Side-chain swaps in a minibinder against a phage head-tail adapter protein

A phenylalanine in a helix near the N terminus marks the binding site on the target, a phage head-tail adapter protein from Ligilactobacillus. All structures and effects described here come from computational prediction rather than measurement, and real binding may differ.

Target sequence: MEKRYSFGDFRIPVTFYGASEIDSPEPNATGQTELFSGLCFPYAPSSKDYTALSSAGIKRGVTIVIPDTRGEFVPDNSMTAVVDDYRYRGVEWNVIEVRPDFDNDRYITVVMGVVQ

Starting minibinder, 76 residues: GRTLYPVIEAEKEEPPEYYRDADGRYYRLKSSFRMYDPDDDKDYYVLKLIEVDEVPAGAEILDLAENAKQIVVVNQ

In silico complex, binder last:
């Protein structure tokens, strides 16, 4: 891990949505279930992140970091997310790549994009 | 109303249902997740709270000023 985030760096609300069975308390407008609602650190995709986005044919992306949840929430590429930051809001971002921090189990990096 | 994302220590198996801020506004728990901070070896709840006009009589209410490590406020 090249950079260590402090707990206070995670200040931007993010909500993940996905398919859920019976125990969904409240689906979103598309019928998907809110799976996670918390705080993230968003940034413009790195060159490595853009390689992943480009391989999926995606030009517009955002990368976010969330704290490790001890497995309570594990993002995957079947999910979408909404990021409540003026640069990124109003878009339902598709999860493209997930990179957990295997060395420290501290953070999860999530590369997301808009499917054209 | 207001939506808050407070962080509180996970002292119980489940977070409280109702909260009050320093201005006397009341909030109800909409969702939560637990996370672990290895820097202090503690579990936290990151909560999503929505503002409500009132709280049921006799309900336990957690004071955010005394209990939240941080709060993100969304005015929408």

Binder residues Val7, Met35, Asp37, Tyr44 and Lys69 surround that phenylalanine, the target's Phe7. The binder also covers target Pro13 and Leu39, both in strands, and runs alongside a target loop bearing Arg70. Each variant is made from and compared with the incumbent, the best design so far, and its swaps are kept only if it improves on that design.

The first variant combines D39F and V72L. Binder Asp39, in a loop, forms a salt bridge with target Arg4, while Val72 in strand 5 rests against target Arg11, Pro13 and Leu39. Predicted binding is weaker, and the binder cannot be placed reliably. Either the lost charge pair or crowding by the larger leucine could be responsible.

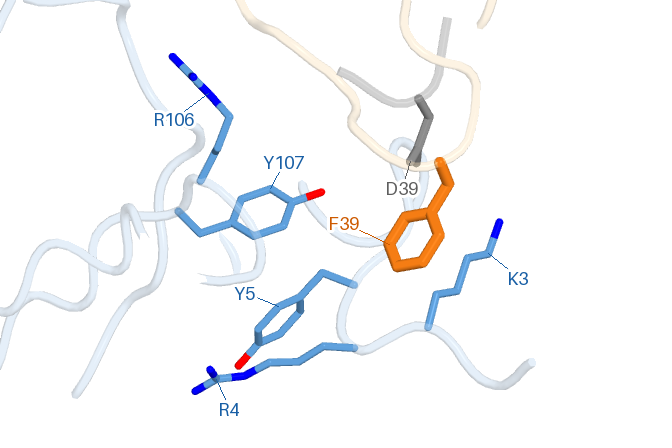
D39F near target Lys3, Arg4 and Tyr107, with the old side chain gray, the new one orange and target residues blue. The close-ups each come from a single predicted structure, whose polar contacts are dashed; the text goes by what most predictions agree on, which may be fewer bonds.

V74T changes a binder loop valine that only grazes target Pro13 and Asp84. Predicted binding is essentially unchanged. Threonine makes the same marginal contacts, suggesting that a hydroxyl matters little this far out on the rim.

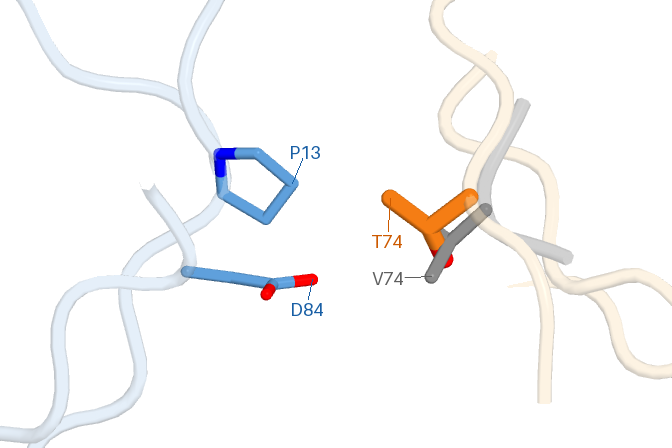
V74T beside target Pro13 and Asp84.

Next, S31Y is paired with D43E. Binder Ser31 in strand 3 brushes target Glu34 and Ser37, and Asp43 in strand 4 lies against target Arg70, forming a salt bridge. The pair is predicted to weaken binding, and no dependable complex emerges. Tyrosine may be too bulky, or glutamate may shift the salt bridge, but this variant cannot separate the two.

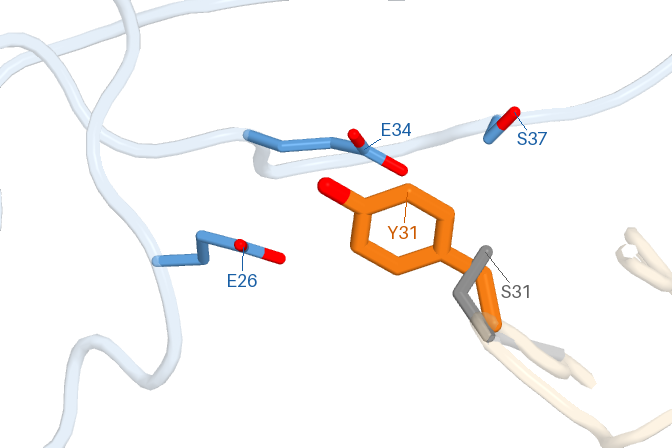
S31Y, overlaid on the earlier design's pose, with target Glu26, Glu34 and Ser37.

F33I replaces a ring in binder strand 3 that contacts target Phe36, Ser37 and Glu72. The swap is expected to make little difference. Isoleucine keeps target Phe36 and Glu72 and trades Ser37 for Thr69, while binder Lys69 leaves target Phe7. A smaller hydrophobic residue appears adequate in this background.

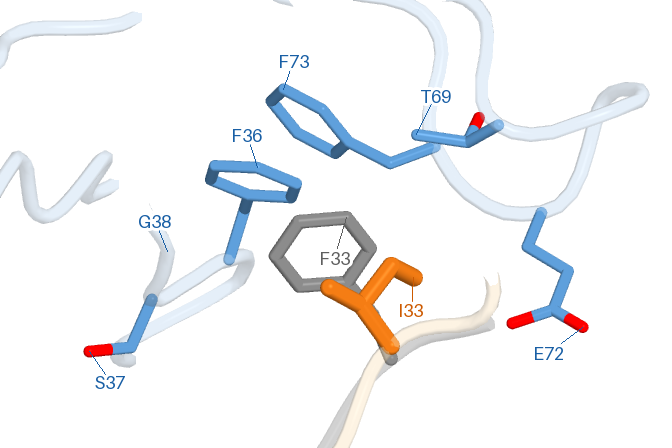
F33I among target Phe36, Ser37, Thr69 and Glu72.

In the same strand, M35Y alters the methionine that touches target Phe7, Pro67 and Thr69. Predicted binding stays about level. Tyrosine retains the first two contacts but not the third, and binder Phe33 loses target Ser37. The site seems to accept an aromatic ring without benefiting from it.

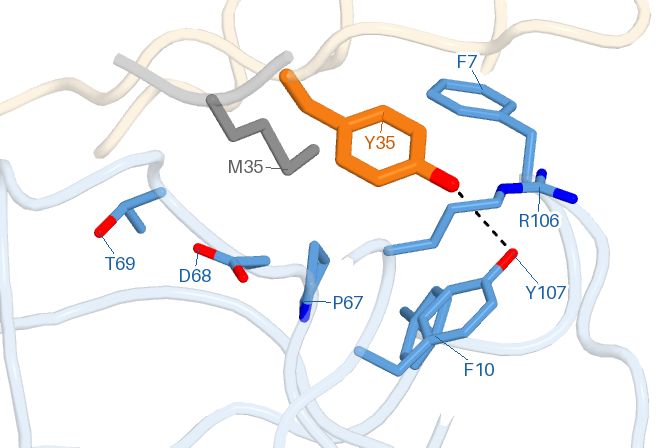
M35Y with target Phe7, Pro67 and Thr69.

V72E puts an acid where binder Val72 meets target Arg11, Pro13 and Leu39. It is expected to hurt binding, and the binder's position becomes uncertain. Although the arginine offers a possible charge partner, proline and leucine are nonpolar, and burying a carboxylate against them probably costs more than a salt bridge could return.

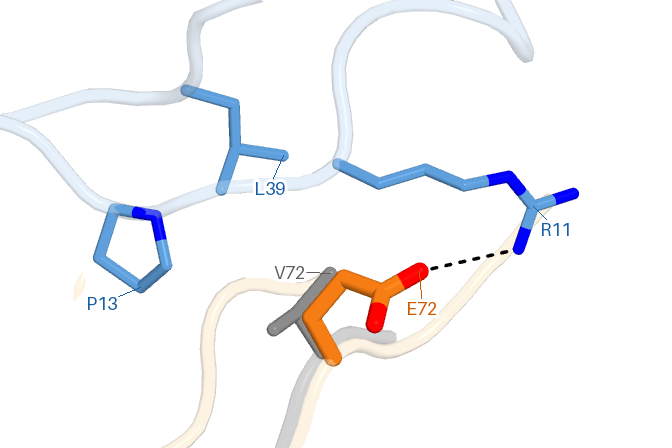
V72E facing target Arg11, Pro13 and Leu39.

D41P acts on binder strand 4, where Asp41 lightly touches target Arg70. Little changes in predicted binding. Proline makes no lasting target contact. Elsewhere, binder Tyr5 gains target Gly38 and binder Lys48 hydrogen-bonds to target Ser37, while binder Phe33 and Lys69 lose target Ser37 and Phe7, respectively. This aspartate appears dispensable.

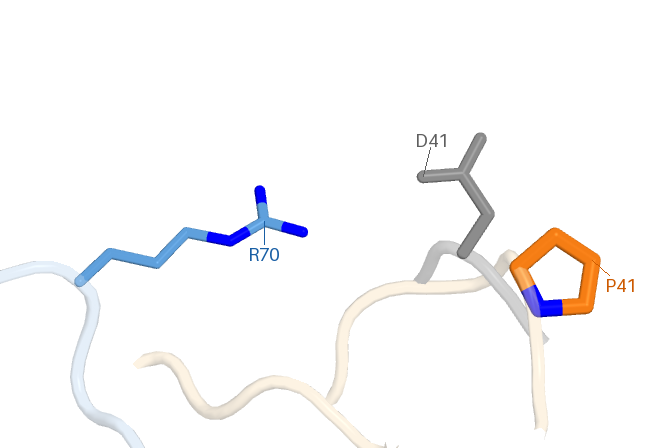
D41P near target Arg70.

The next variant carries V7L and D43E. Binder Val7 in strand 1 contacts target Phe7, and Asp43 both lies against and pairs with target Arg70. Predicted binding is comparable to the incumbent's. Leucine still meets the ring, glutamate keeps the salt bridge without the packing, and binder Lys48 gains a hydrogen bond to target Ser37. Unless the swaps offset each other, both are tolerated, which makes S31Y the likelier cause of the earlier loss.

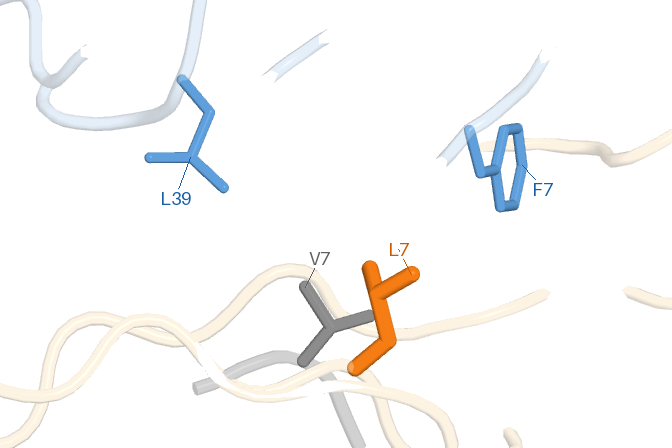
V7L next to target Phe7 and Leu39.

M35I places a branched side chain where binder Met35 touches target Phe7, Pro67 and Thr69. Predicted binding is much stronger, and this variant becomes the incumbent. Isoleucine holds target Phe7 and Pro67, binder Arg34 now lies against target Arg70, and binder Phe33 loses target Ser37. Tyrosine touched the same residues from this position without benefit, so the contacts alone do not explain the gain. Isoleucine is less flexible than methionine and favors strands, so it may fit more snugly or steady the backbone.

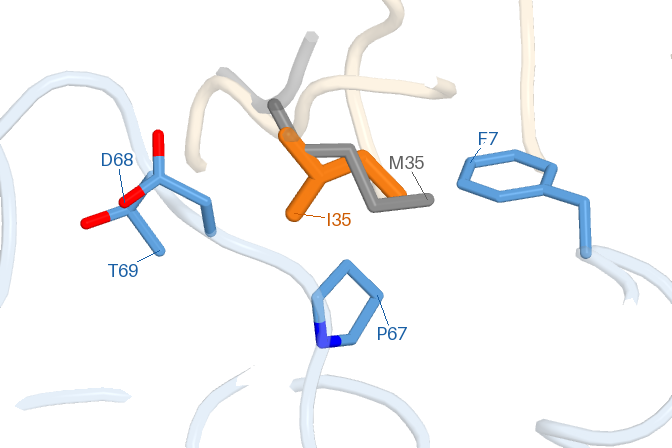
M35I with target Phe7, Pro67, Asp68 and Thr69.

F33Y adds a hydroxyl to binder Phe33, which now contacts target Leu35, Phe36 and Glu72. The swap is predicted to weaken binding. Tyrosine sits against target Phe36, Gly38 and Thr69 and hydrogen-bonds to the backbone of target Leu39. Binder Tyr5 and Lys48 gain hydrogen bonds to target Ser37, but binder Tyr36 loses its backbone bond to target Asp68, and binder Arg34 and Pro38 release target Arg70 and Tyr107. Satisfying the hydroxyl may pull strand 3 out of a better position.

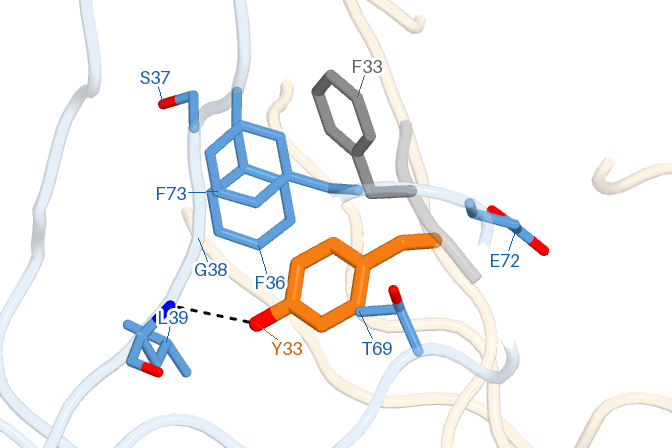
F33Y among target Phe36, Gly38, Leu39 and Thr69.

K69D reverses the charge of a lysine in binder strand 5 that leans on target Phe7. It is expected neither to help nor to hurt appreciably. Aspartate has no persistent target contact, and binder Lys48 picks up target Ser37. The lysine's contact with the ring probably contributes little.

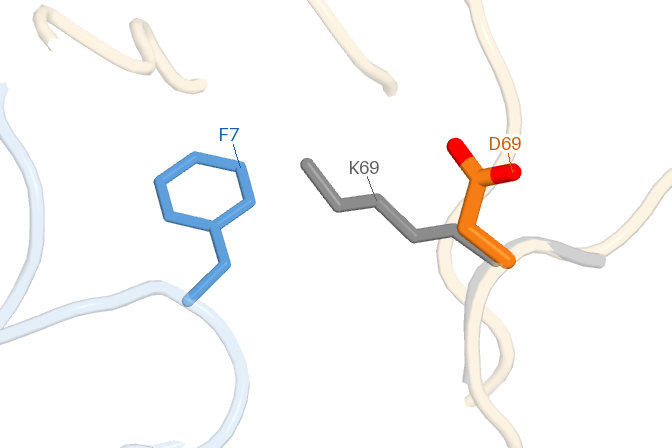
K69D beside target Phe7.

D43Y puts an aromatic ring in place of the binder aspartate that packs and pairs with target Arg70. Predicted binding is much weaker, with no reliable placement of the binder. Since glutamate kept the salt bridge and was tolerated alongside V7L, the lost negative charge is a likely cause, though tyrosine's bulk may add to it.

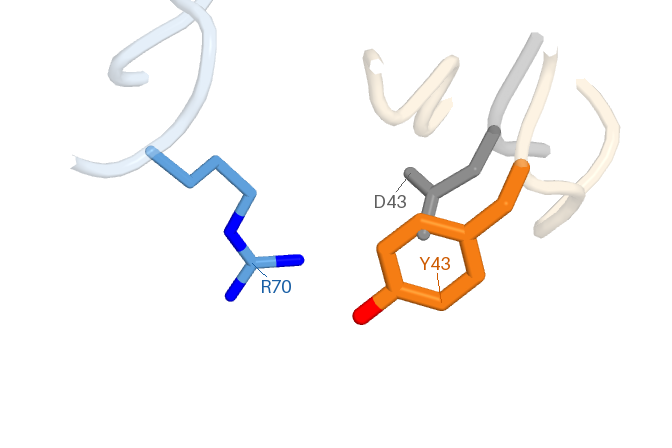
D43Y beside target Arg70.

R34G removes a side chain in binder strand 3, where Arg34 lies against target Arg70 and makes a backbone hydrogen bond to target Glu72. Predicted binding holds roughly steady. Glycine loses the packing but keeps the bond, and binder Lys48 gains target Ser37. This position seems to contribute mainly through its backbone.

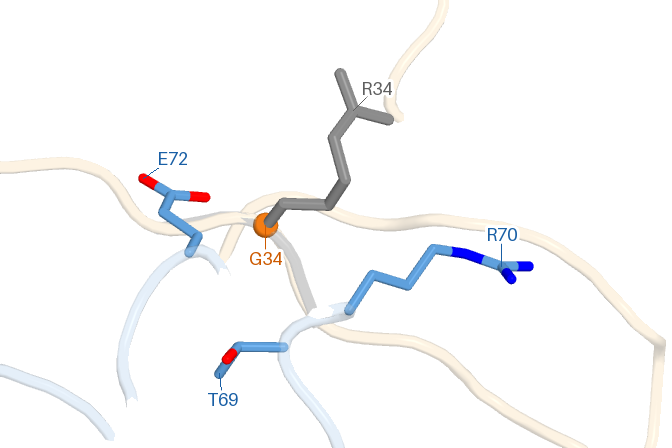
R34G along target Thr69, Arg70 and Glu72.

P38L and Y44V come together. Binder Pro38, in a loop, contacts target Arg106 and Tyr107, and Tyr44 in strand 4 contacts target Phe7. The pair is expected to hurt binding severely. Leucine keeps only target Arg106, while valine still reaches Phe7. Some contacts form elsewhere, but the losses include the backbone bond from binder Tyr36 to target Asp68. A looser loop, thinner coverage of the phenylalanine, or both could be the cause.

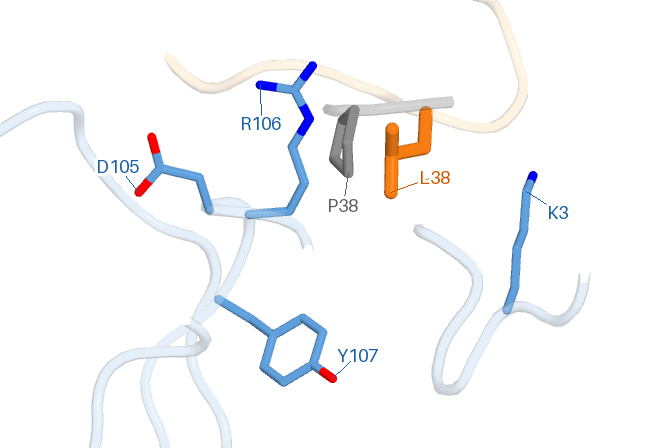
P38L near target Asp105, Arg106 and Tyr107.

Another variant joins D43E with Q70K. Binder Asp43 pairs with target Arg70, and Gln70 in strand 5 hydrogen-bonds to the backbone of target Phe10. Predicted binding is far weaker, and the complex has no well-defined arrangement. Q70K is the stronger suspect, because lysine cannot reproduce the amide's bonding and brings positive charge near target Arg11. However, D43E was tolerated only in a different background and may share the blame.

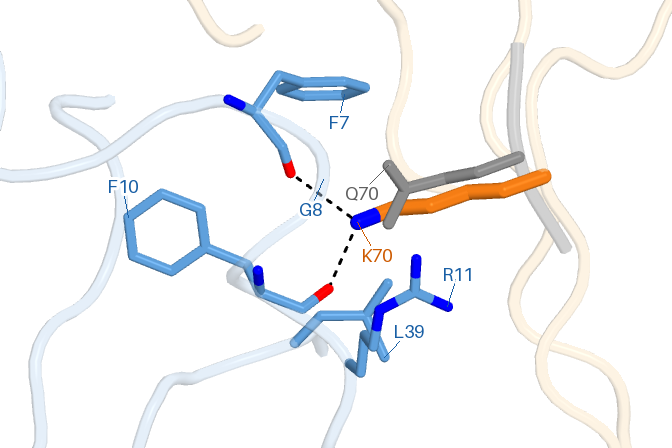
Q70K with target Phe7, Phe10 and Arg11.

F33I now recurs in the design carrying Ile35, where binder Phe33 touches target Leu35, Phe36 and Glu72. It is predicted to weaken binding greatly. Isoleucine again meets target Phe36, Thr69 and Glu72, but binder Arg34 and Asp43 no longer pack against target Arg70, and binder Pro38 leaves target Tyr107. The same swap was neutral in the starting design, so the fit gained with Ile35 may depend on the ring.

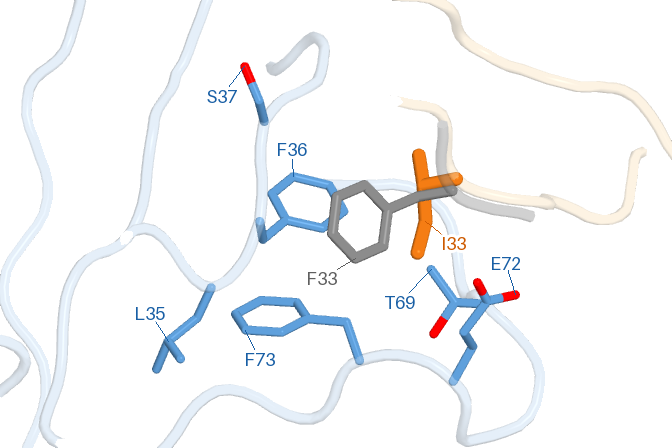
F33I among target Leu35, Phe36, Thr69 and Glu72.

D37N neutralizes an aspartate in binder strand 3 that sits against target Phe7. The swap is predicted to strengthen binding and joins M35I in the incumbent. Asparagine keeps the contact, and binder Asp39 gains a hydrogen bond to the backbone of target Phe7. An amide of similar shape is probably easier than a carboxylate to bury beside an aromatic ring.

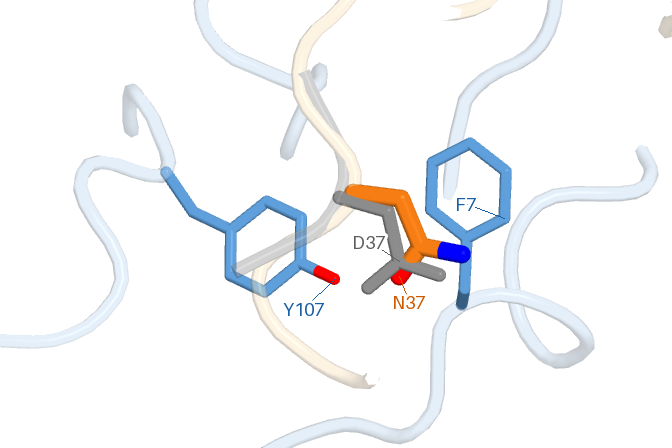
D37N with target Phe7 and Tyr107.

P6A and K69L change binder strands 1 and 5. Neither Pro6 nor Lys69 touches the target consistently in this incumbent. Predicted binding is stronger, and both swaps are kept. Alanine remains out of contact, leucine settles against target Phe7, and binder Tyr5 gains target Ser37. Leucine may give the ring better nonpolar cover, and removing proline may make strand 1 more regular, but neither swap is tested alone.

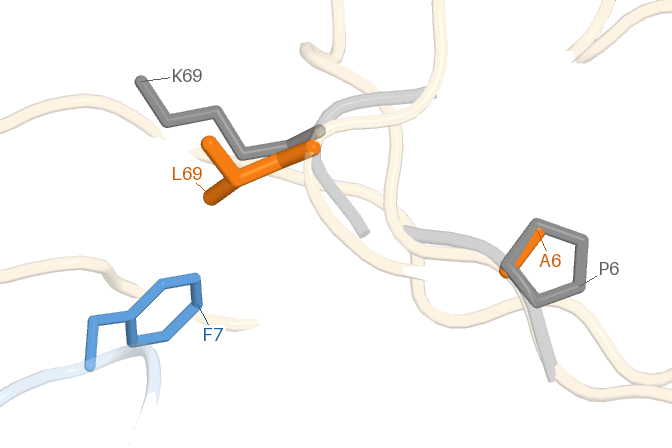
K69L and P6A, shown with target Phe7.

The best design overall carries P6A, M35I, D37N and K69L. Its interface is modelled with confidence, and its predicted binding is much stronger than that of the starting design.

Final sequence: GRTLYAVIEAEKEEPPEYYRDADGRYYRLKSSFRIYNPDDDKDYYVLKLIEVDEVPAGAEILDLAENALQIVVVNQ

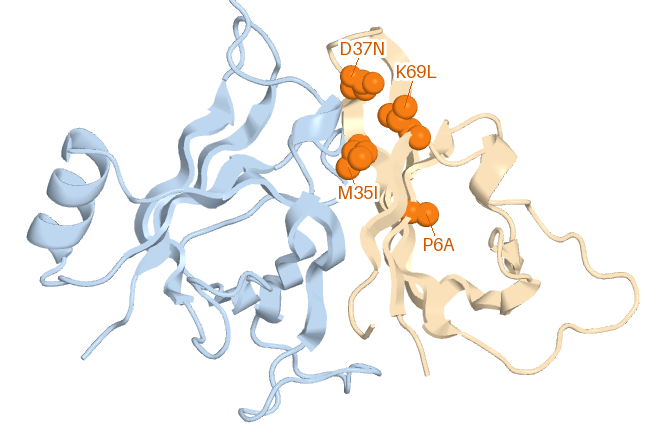
The final complex, with the target pale blue, the binder pale orange and side chains that differ from the start as orange spheres.

The predictions favor a binder that encloses target Phe7 with uncharged side chains: Val7, Ile35, Asn37, Tyr44 and Leu69. The clearest evidence is for isoleucine over methionine or tyrosine at binder position 35, and for an amide over an acid at 37. Leu69 is supported only together with Ala6. Nearby, binder Tyr5, Val46 and Val72 give nonpolar cover to the patch around target Pro13 and Leu39, and an acid at binder position 72 is disfavored.

Around this core, the predictions favor an acid at binder position 43 to pair with target Arg70, and phenylalanine at 33 against target Phe36. Tyrosine at 43 is best avoided, as are tyrosine and isoleucine at 33 once Ile35 is present. The backbone hydrogen bonds from binder positions 34 and 36 to target Glu72 and Asp68 appear worth preserving. So do binder Pro38, Tyr44 and Gln70, a small residue at 31 and the aspartate at 39, although that evidence comes only from paired swaps. Binder positions 41 and 74 and the side chain at 34 look more permissive, but a swap that is neutral in one design needs checking again when its neighbors change.